# Editing a minibinder against a lipocalin-like protein

Our target was a lipocalin-like protein from Stackebrandtia.

Target sequence: MTDVVIGEWSAEGSGLYYSAFEDEVLCFHEDGTGSHEFARPGTSQVEALRWRRVDEEHLSITLEGRAAVVTRVTVAVEDTPLAGRVEVLRMSPAVLSATEFGRGAPSGRA

Starting binder: DEQRSIFKRFFRKDLRQLRYLRRIFKDPEISEAIAFLEEIISAIDRGELTFDERILYRFLYLIQELITRFQRKLLARARRAA

Predicted complex (target, then binder):
Amino acid sequence: MTDVVIGEWSAEGSGLYYSAFEDEVLCFHEDGTGSHEFARPGTSQVEALRWRRVDEEHLSITLEGRAAVVTRVTVAVEDTPLAGRVEVLRMSPAVLSATEFGRGAPSGRA
Amino acid sequence: DEQRSIFKRFFRKDLRQLRYLRRIFKDPEISEAIAFLEEIISAIDRGELTFDERILYRFLYLIQELITRFQRKLLARARRAA
């Protein structure tokens, strides 16, 4: 069974808030790799990550060169104030700063 | 270049939000902003964007103000419906 967290997740895609000037993006791949991106207009910082599921509610996420973060992660469809019904990933603690993400936000890369 | 590609990504993010708001409000100001962003994105894709990066940031700021105004209306609508 494919893990529900697999795919691309954008903080600005969560429908819970909006900022034109920053976005935080997580991508999780089936092979346990992924990426973390913090972006501003005109610049971004992308770091590779590794992840694994620890239990039903927890992932371990390791940014390259940093200590692992064990975080509680849920995915559910929510009726959001700014975007209607959105599949929202919630995490606590955050990997960097964002704790809510929406699935499949456009990145402009494809 | 990479910088313009990242600006394009933020313009596309704004474009998506405005298209959502247009479905709800049908306001010509939203439609005008959409057309403007489509032209900016097209110019970046053609390699024809001549604006400096300060001007691009100012465009993002102005679009953010528009989006914020309509998001406030959207939240007010949701509050009244509750």

Every structure and outcome here was a prediction, untested by experiment.

## 1. Gln71 to Lys

We began in the binder's third helix with Gln71 to Lys, and the predicted effect was negative. The glutamine had rested against the target's Tyr18 and Leu82. With lysine, the binder could not be placed reliably, so we can only infer that a charge was unwelcome beside those largely nonpolar side chains. Gln71 stayed.

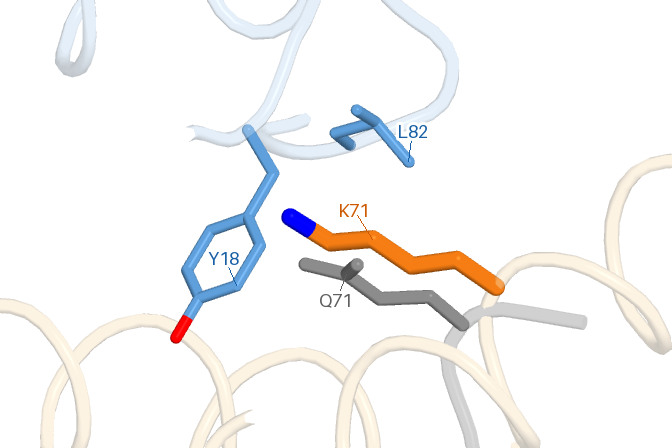
Gln71 to Lys, with the old side chain in gray, the new one in orange, and target residues Tyr18 and Leu82 in blue. In every panel, a dashed line is a polar contact in that particular model; a bond that most other predictions lack is treated as absent in the text.

## 2. Phe10 to Trp

Over in the first helix, Phe10 to Trp weakened the modelled interaction. Phenylalanine had lain across two stretches of the target, Ala20 through Asp23 and Ala39 through Pro41. Tryptophan gave no trustworthy bound arrangement, perhaps because its double ring was too bulky for that space, and the edit was dropped.

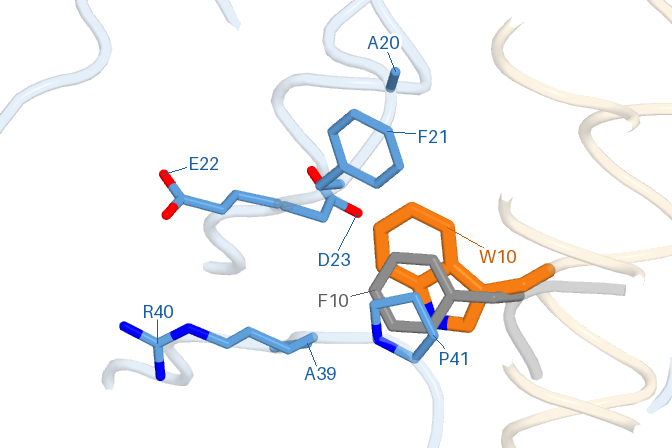
Phe10 to Trp among target residues Ala20 through Asp23 and Ala39 through Pro41.

## 3. Ile6 to Leu

Next came Ile6 to Leu, with a positive predicted effect. Leucine kept isoleucine's contacts with the target's Pro41, Thr43 and Ser44, while giving up Gly42. Nearby, the binder's Phe7 gained a backbone-to-backbone hydrogen bond with target Pro41. Moving the side chain's branch point outward may have let the helix settle differently against this turn. This became the best design so far.

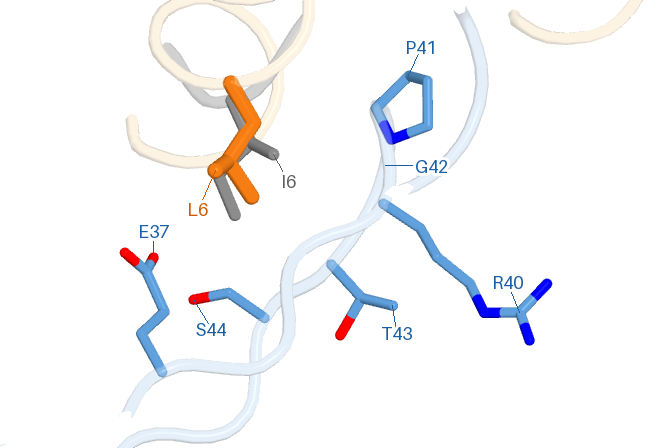
Ile6 to Leu beside target residues Pro41, Gly42, Thr43 and Ser44.

## 4. Phe7 to Leu and Phe10 to Leu

When Phe7 to Leu and Phe10 to Leu were made together, the modelled interaction got weaker. Both rings had touched the target's Pro41, and without them no dependable complex emerged. Aromatic faces often stack well on proline, which could explain the loss, though we could not assign it to either edit. Both phenylalanines remained.

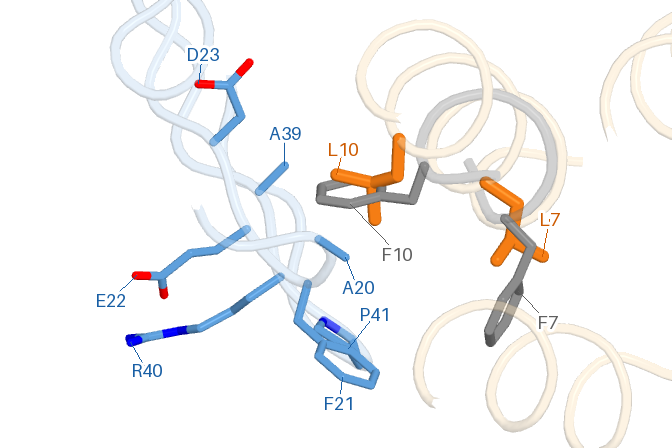
Phe7 to Leu and Phe10 to Leu, with target residues including Phe21, Arg40 and Pro41.

## 5. Ala76 to Glu

Ala76 to Glu left the prediction essentially unchanged. Neither residue made lasting contact with the target, so the new charge probably had little to act on. The binder's Tyr57 lost its contact with target Phe21 at no evident cost, and the edit was not kept.

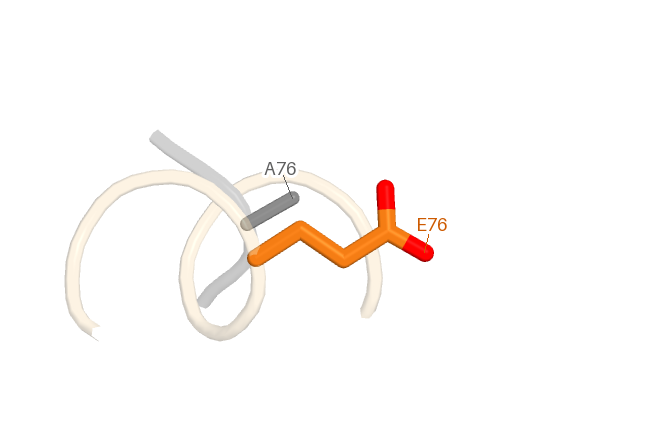
Ala76 to Glu, with no target residue near enough to draw.

## 6. Phe10 to Met

For Phe10 to Met, the predicted effect was neutral. Methionine still reached the target's Phe21, Glu22, Ala39 and Pro41, though it missed Ala20, Asp23 and Arg40. Meanwhile, the binder's Lys13 picked up target Asp23, and its Asp14 picked up target Ala20. So a ring was apparently optional here: a flexible hydrophobic chain could fit where tryptophan seemingly could not. With nothing gained overall, Phe10 stayed.

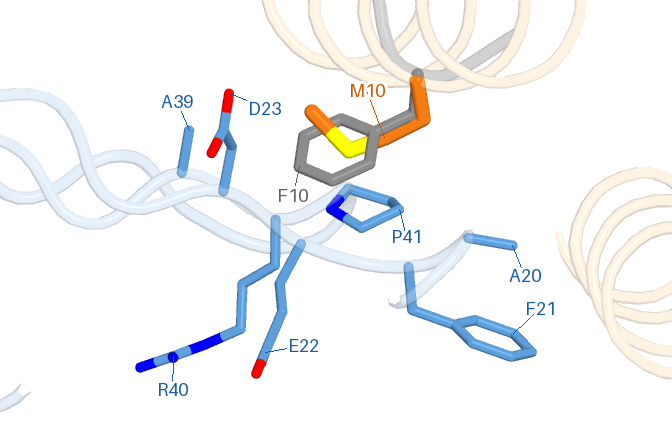
Phe10 to Met, with target residues including Phe21, Glu22, Ala39 and Pro41.

## 7. Leu6 to Tyr and Phe7 to Tyr

This step paired Leu6 to Tyr with Phe7 to Tyr, and the predicted effect was negative. The original pair had covered the target from Pro41 through Ser44, whereas the tyrosine version found no convincing placement. Extra bulk or a buried hydroxyl might have been responsible, at either position. Neither edit went forward.

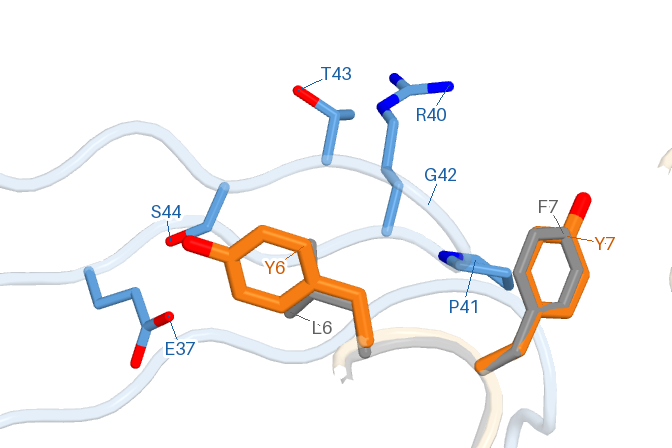
Leu6 to Tyr and Phe7 to Tyr near target residues Pro41 through Ser44.

## 8. Tyr20 to Leu

With Tyr20 to Leu, the modelled interaction got stronger. Tyrosine had lain along the target's Leu82, Ala83 and Gly84, hydrogen bonding to the Gly84 backbone, while leucine touched only Leu82. Farther away, the binder's Arg9 gained a salt bridge to target Asp23 but also approached the like charge of target Arg109. These mixed changes did not readily explain the gain. Leu20 joined the best design so far.

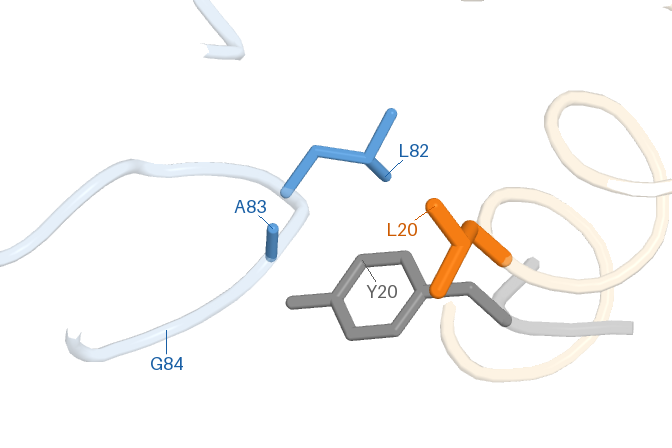
Tyr20 to Leu beside target residues Leu82, Ala83 and Gly84.

## 9. Gln64 to Ala

Gln64 to Ala strengthened the modelled interaction. Glutamine had touched the target's Ala20 and Phe21 and hydrogen bonded to the Ala20 backbone. Alanine gave up that bond and sat against target Tyr18 and Ala20, while the binder's Asp14 also gained packing against Tyr18. Why might less side chain help? Plausibly, a methyl group let this loop nestle in without burying a polar amide. Ala64 was carried forward.

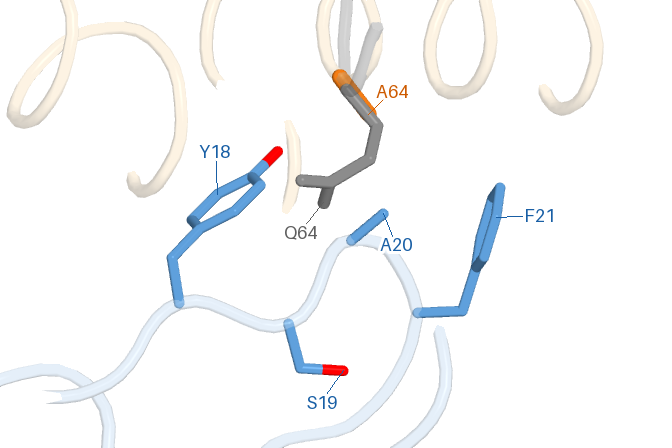
Gln64 to Ala facing target residues Tyr18 through Phe21.

## 10. Gln17 to Arg and Leu20 to His

Gln17 to Arg arrived together with Leu20 to His, and their predicted effect was positive. Gln17 had simply leaned on the target's Tyr18. Arginine kept that contact, formed a salt bridge with target Glu12, and hydrogen bonded to the target backbone at Glu12, Tyr17 and Leu82. Histidine touched target Ala83 where leucine had touched Leu82.

Arginine's long reach and several hydrogen bond donors made it a tempting explanation, but neither edit was tested alone. Both entered the best design so far.

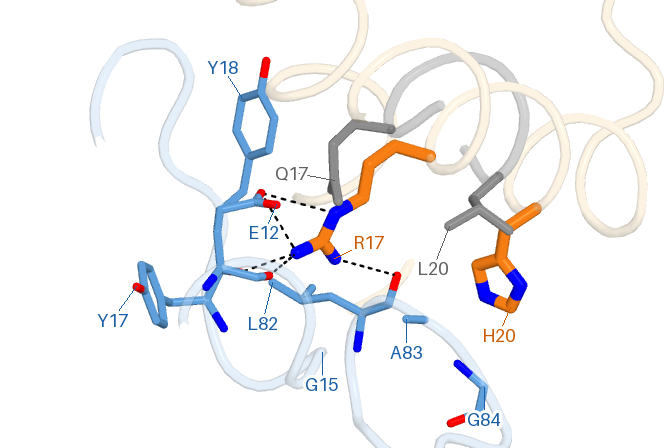
Gln17 to Arg and Leu20 to His, with target residues including Glu12, Tyr17, Tyr18, Leu82 and Ala83.

## 11. Leu60 to Asn and Tyr61 to Met

The combination of Leu60 to Asn and Tyr61 to Met made the modelled interaction weaker. Leucine had packed against the target's Phe21 and Pro41, and asparagine traded that for a hydrogen bond to the backbone of target Ala20. Methionine preserved tyrosine's contact with Phe21. Lost hydrophobic cover seemed a likely cause, although the edits were not separated. Both were discarded.

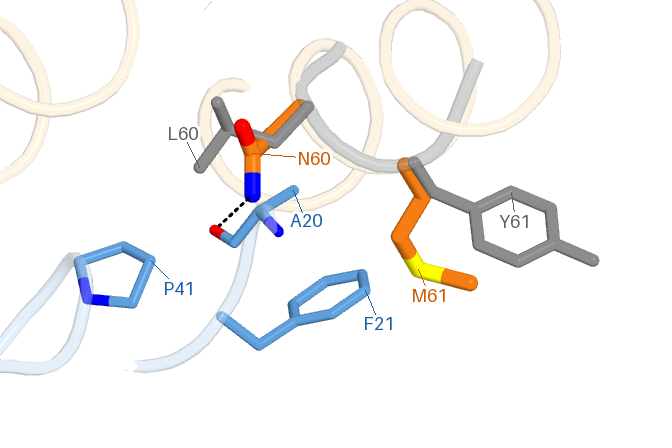
Leu60 to Asn and Tyr61 to Met near target residues Ala20, Phe21 and Pro41.

## 12. Gln3 to Ala and Ala78 to His

At opposite ends of the chain, Gln3 to Ala and Ala78 to His together made no appreciable difference to the prediction. Alanine touched the target's Gly42 just as glutamine had. Histidine reached from a previously unengaged position to hydrogen bond with the backbone of target Pro81. That extra bond brought no net benefit, and neither edit was retained.

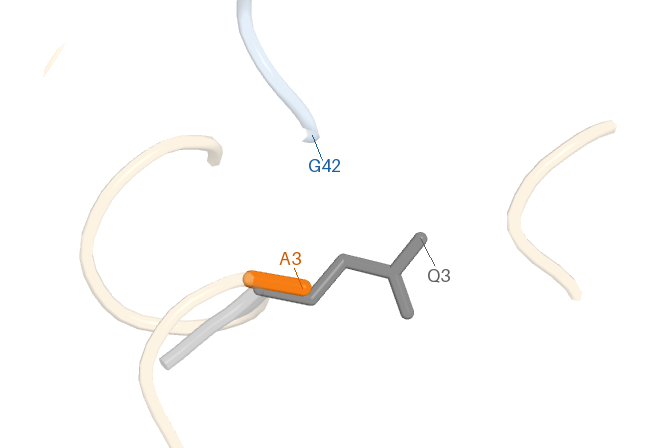
Gln3 to Ala beside target residue Gly42.

## 13. Asp14 to Trp

Asp14 to Trp had a strongly negative predicted effect. Aspartate had both touched and hydrogen bonded to the target's Tyr18. Tryptophan went instead to target Ala20 and Phe21, bonding to the Ala20 backbone.

The changes spread along the helix: the binder's Leu6 lost its packing against target Pro41, Phe7 lost its backbone bond to that proline, and Arg17 lost its bond to the backbone of target Glu12. The large ring probably both removed a useful polar contact and displaced its neighbours. Asp14 stayed.

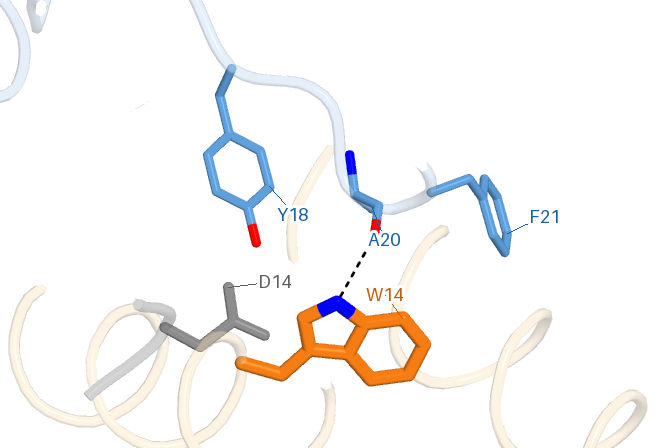
Asp14 to Trp among target residues Tyr18, Ala20 and Phe21.

## 14. Leu66 to Val

After Leu66 to Val, the modelled interaction held about level. Neither side chain engaged the target consistently, and the binder apparently tolerated the smaller hydrophobic residue. The best design so far kept its leucine.

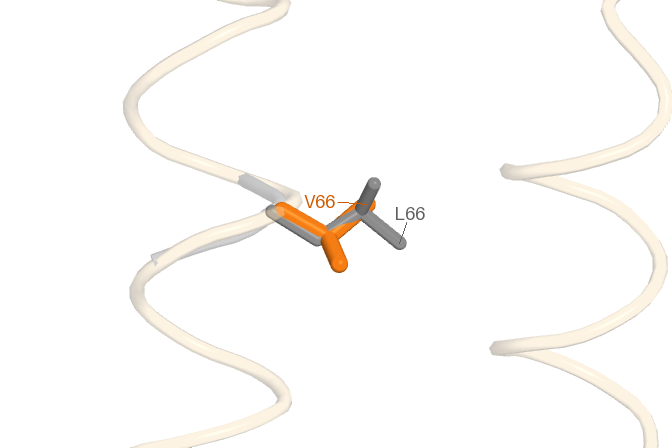
Leu66 to Val, with no target residue within drawing distance.

## 15. Leu60 to Asn and Gln71 to Ile

Leu60 to Asn returned, now alongside Gln71 to Ile, and the predicted effect was negative. Asparagine again exchanged packing against the target's Phe21 and Pro41 for a bond to the Ala20 backbone, and the binder's Tyr57 lost hold of Phe21 and Pro41 too. Isoleucine kept glutamine's contacts with target Tyr18 and Leu82. Suspicion therefore fell on asparagine, the edit shared with step 11. The pair was set aside.

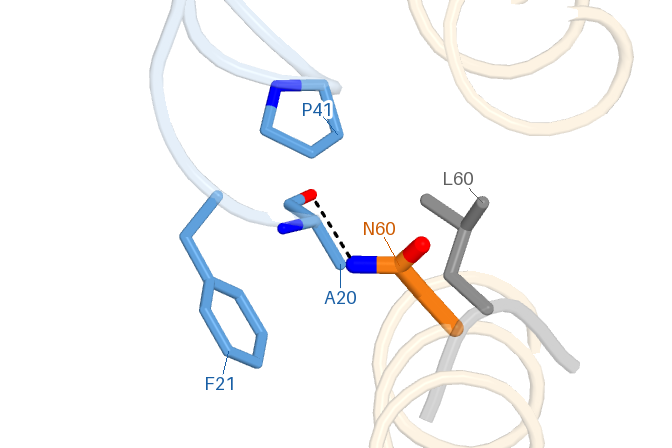
Leu60 to Asn facing target residues Ala20, Phe21 and Pro41.

## 16. Ala78 to His

On its own, Ala78 to His was neutral in the prediction. Alanine had made no stable contact, and histidine only grazed the target's Pro81, without the hydrogen bond seen in step 12. This edge of the interface seemed to offer little, and Ala78 remained.

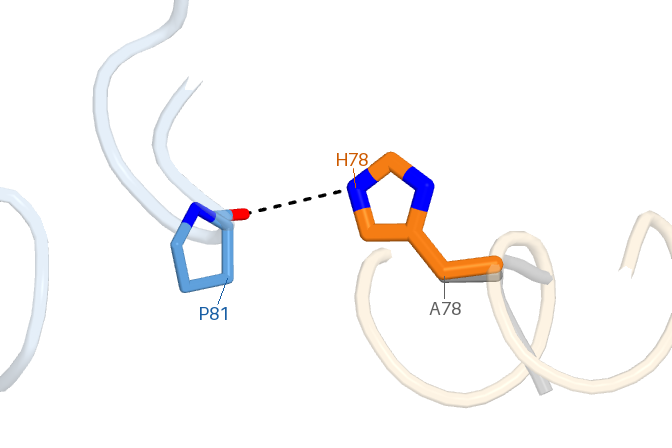
Ala78 to His near target residue Pro81.

## 17. Gln71 to Ile

Gln71 to Ile alone left the modelled interaction about as strong as before. Isoleucine lay against the target's Tyr18 and Leu82, as glutamine had. The binder's His20 gained contacts with target Pro81 and Leu82, while its Arg17 lost bonds to the backbone of target Tyr17 and Leu82. The edit was not adopted, but it supported the inference that Asn60 had caused the loss in step 15.

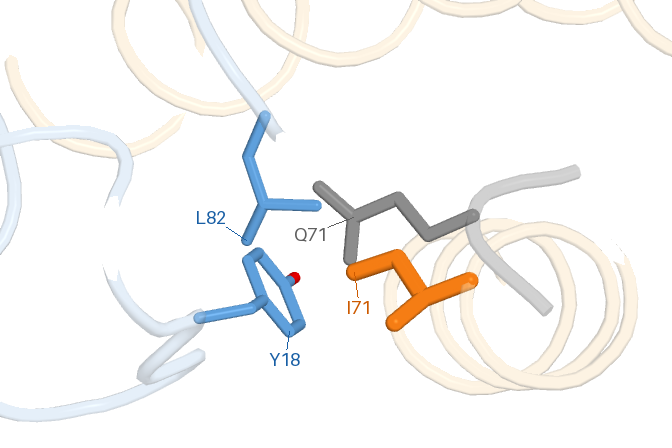
Gln71 to Ile beside target residues Tyr18 and Leu82.

## What the predictions favored

The overall best design came from step 10 and carried Ile6 to Leu, Gln17 to Arg, Tyr20 to His by way of leucine, and Gln64 to Ala. Its interface was confidently predicted, and its modelled interaction was far stronger than at the start.

Final binder: DEQRSLFKRFFRKDLRRLRHLRRIFKDPEISEAIAFLEEIISAIDRGELTFDERILYRFLYLIAELITRFQRKLLARARRAA

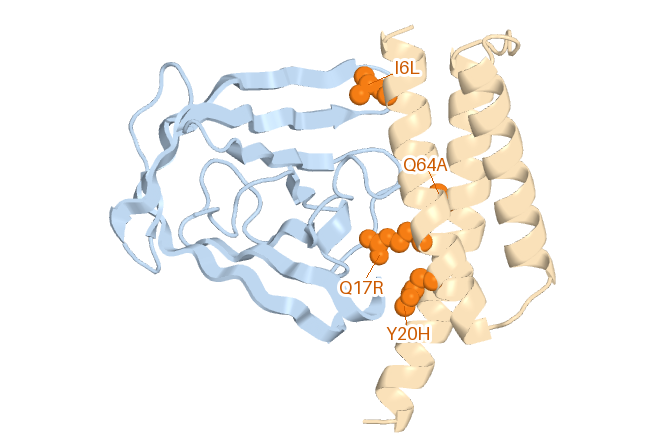
The whole final complex, with the target in pale blue, the binder in pale orange, and side chains that differ from the start as orange spheres.

So what did this target want? Around its Phe21 and Pro41, the predictions favored hydrophobic cover, supplied by the binder's Leu6, Phe7, Phe10, Tyr57, Leu60 and Tyr61. Leucine was preferred to isoleucine at position 6, and methionine could stand in at 10.

Around the target's Tyr18 and Glu12, they favored a small hydrogen bonding aspartate at binder position 14, a compact alanine at 64, and arginine at 17 in combination with histidine at 20. Position 71, against target Tyr18 and Leu82, accepted uncharged glutamine or isoleucine.

The predictions argued against tryptophan at binder position 10 or 14, lysine at 71, paired tyrosines at 6 and 7, and paired leucines at 7 and 10. They also appeared to disfavor asparagine at 60, where a new hydrogen bond seemed a poor exchange for hydrophobic packing.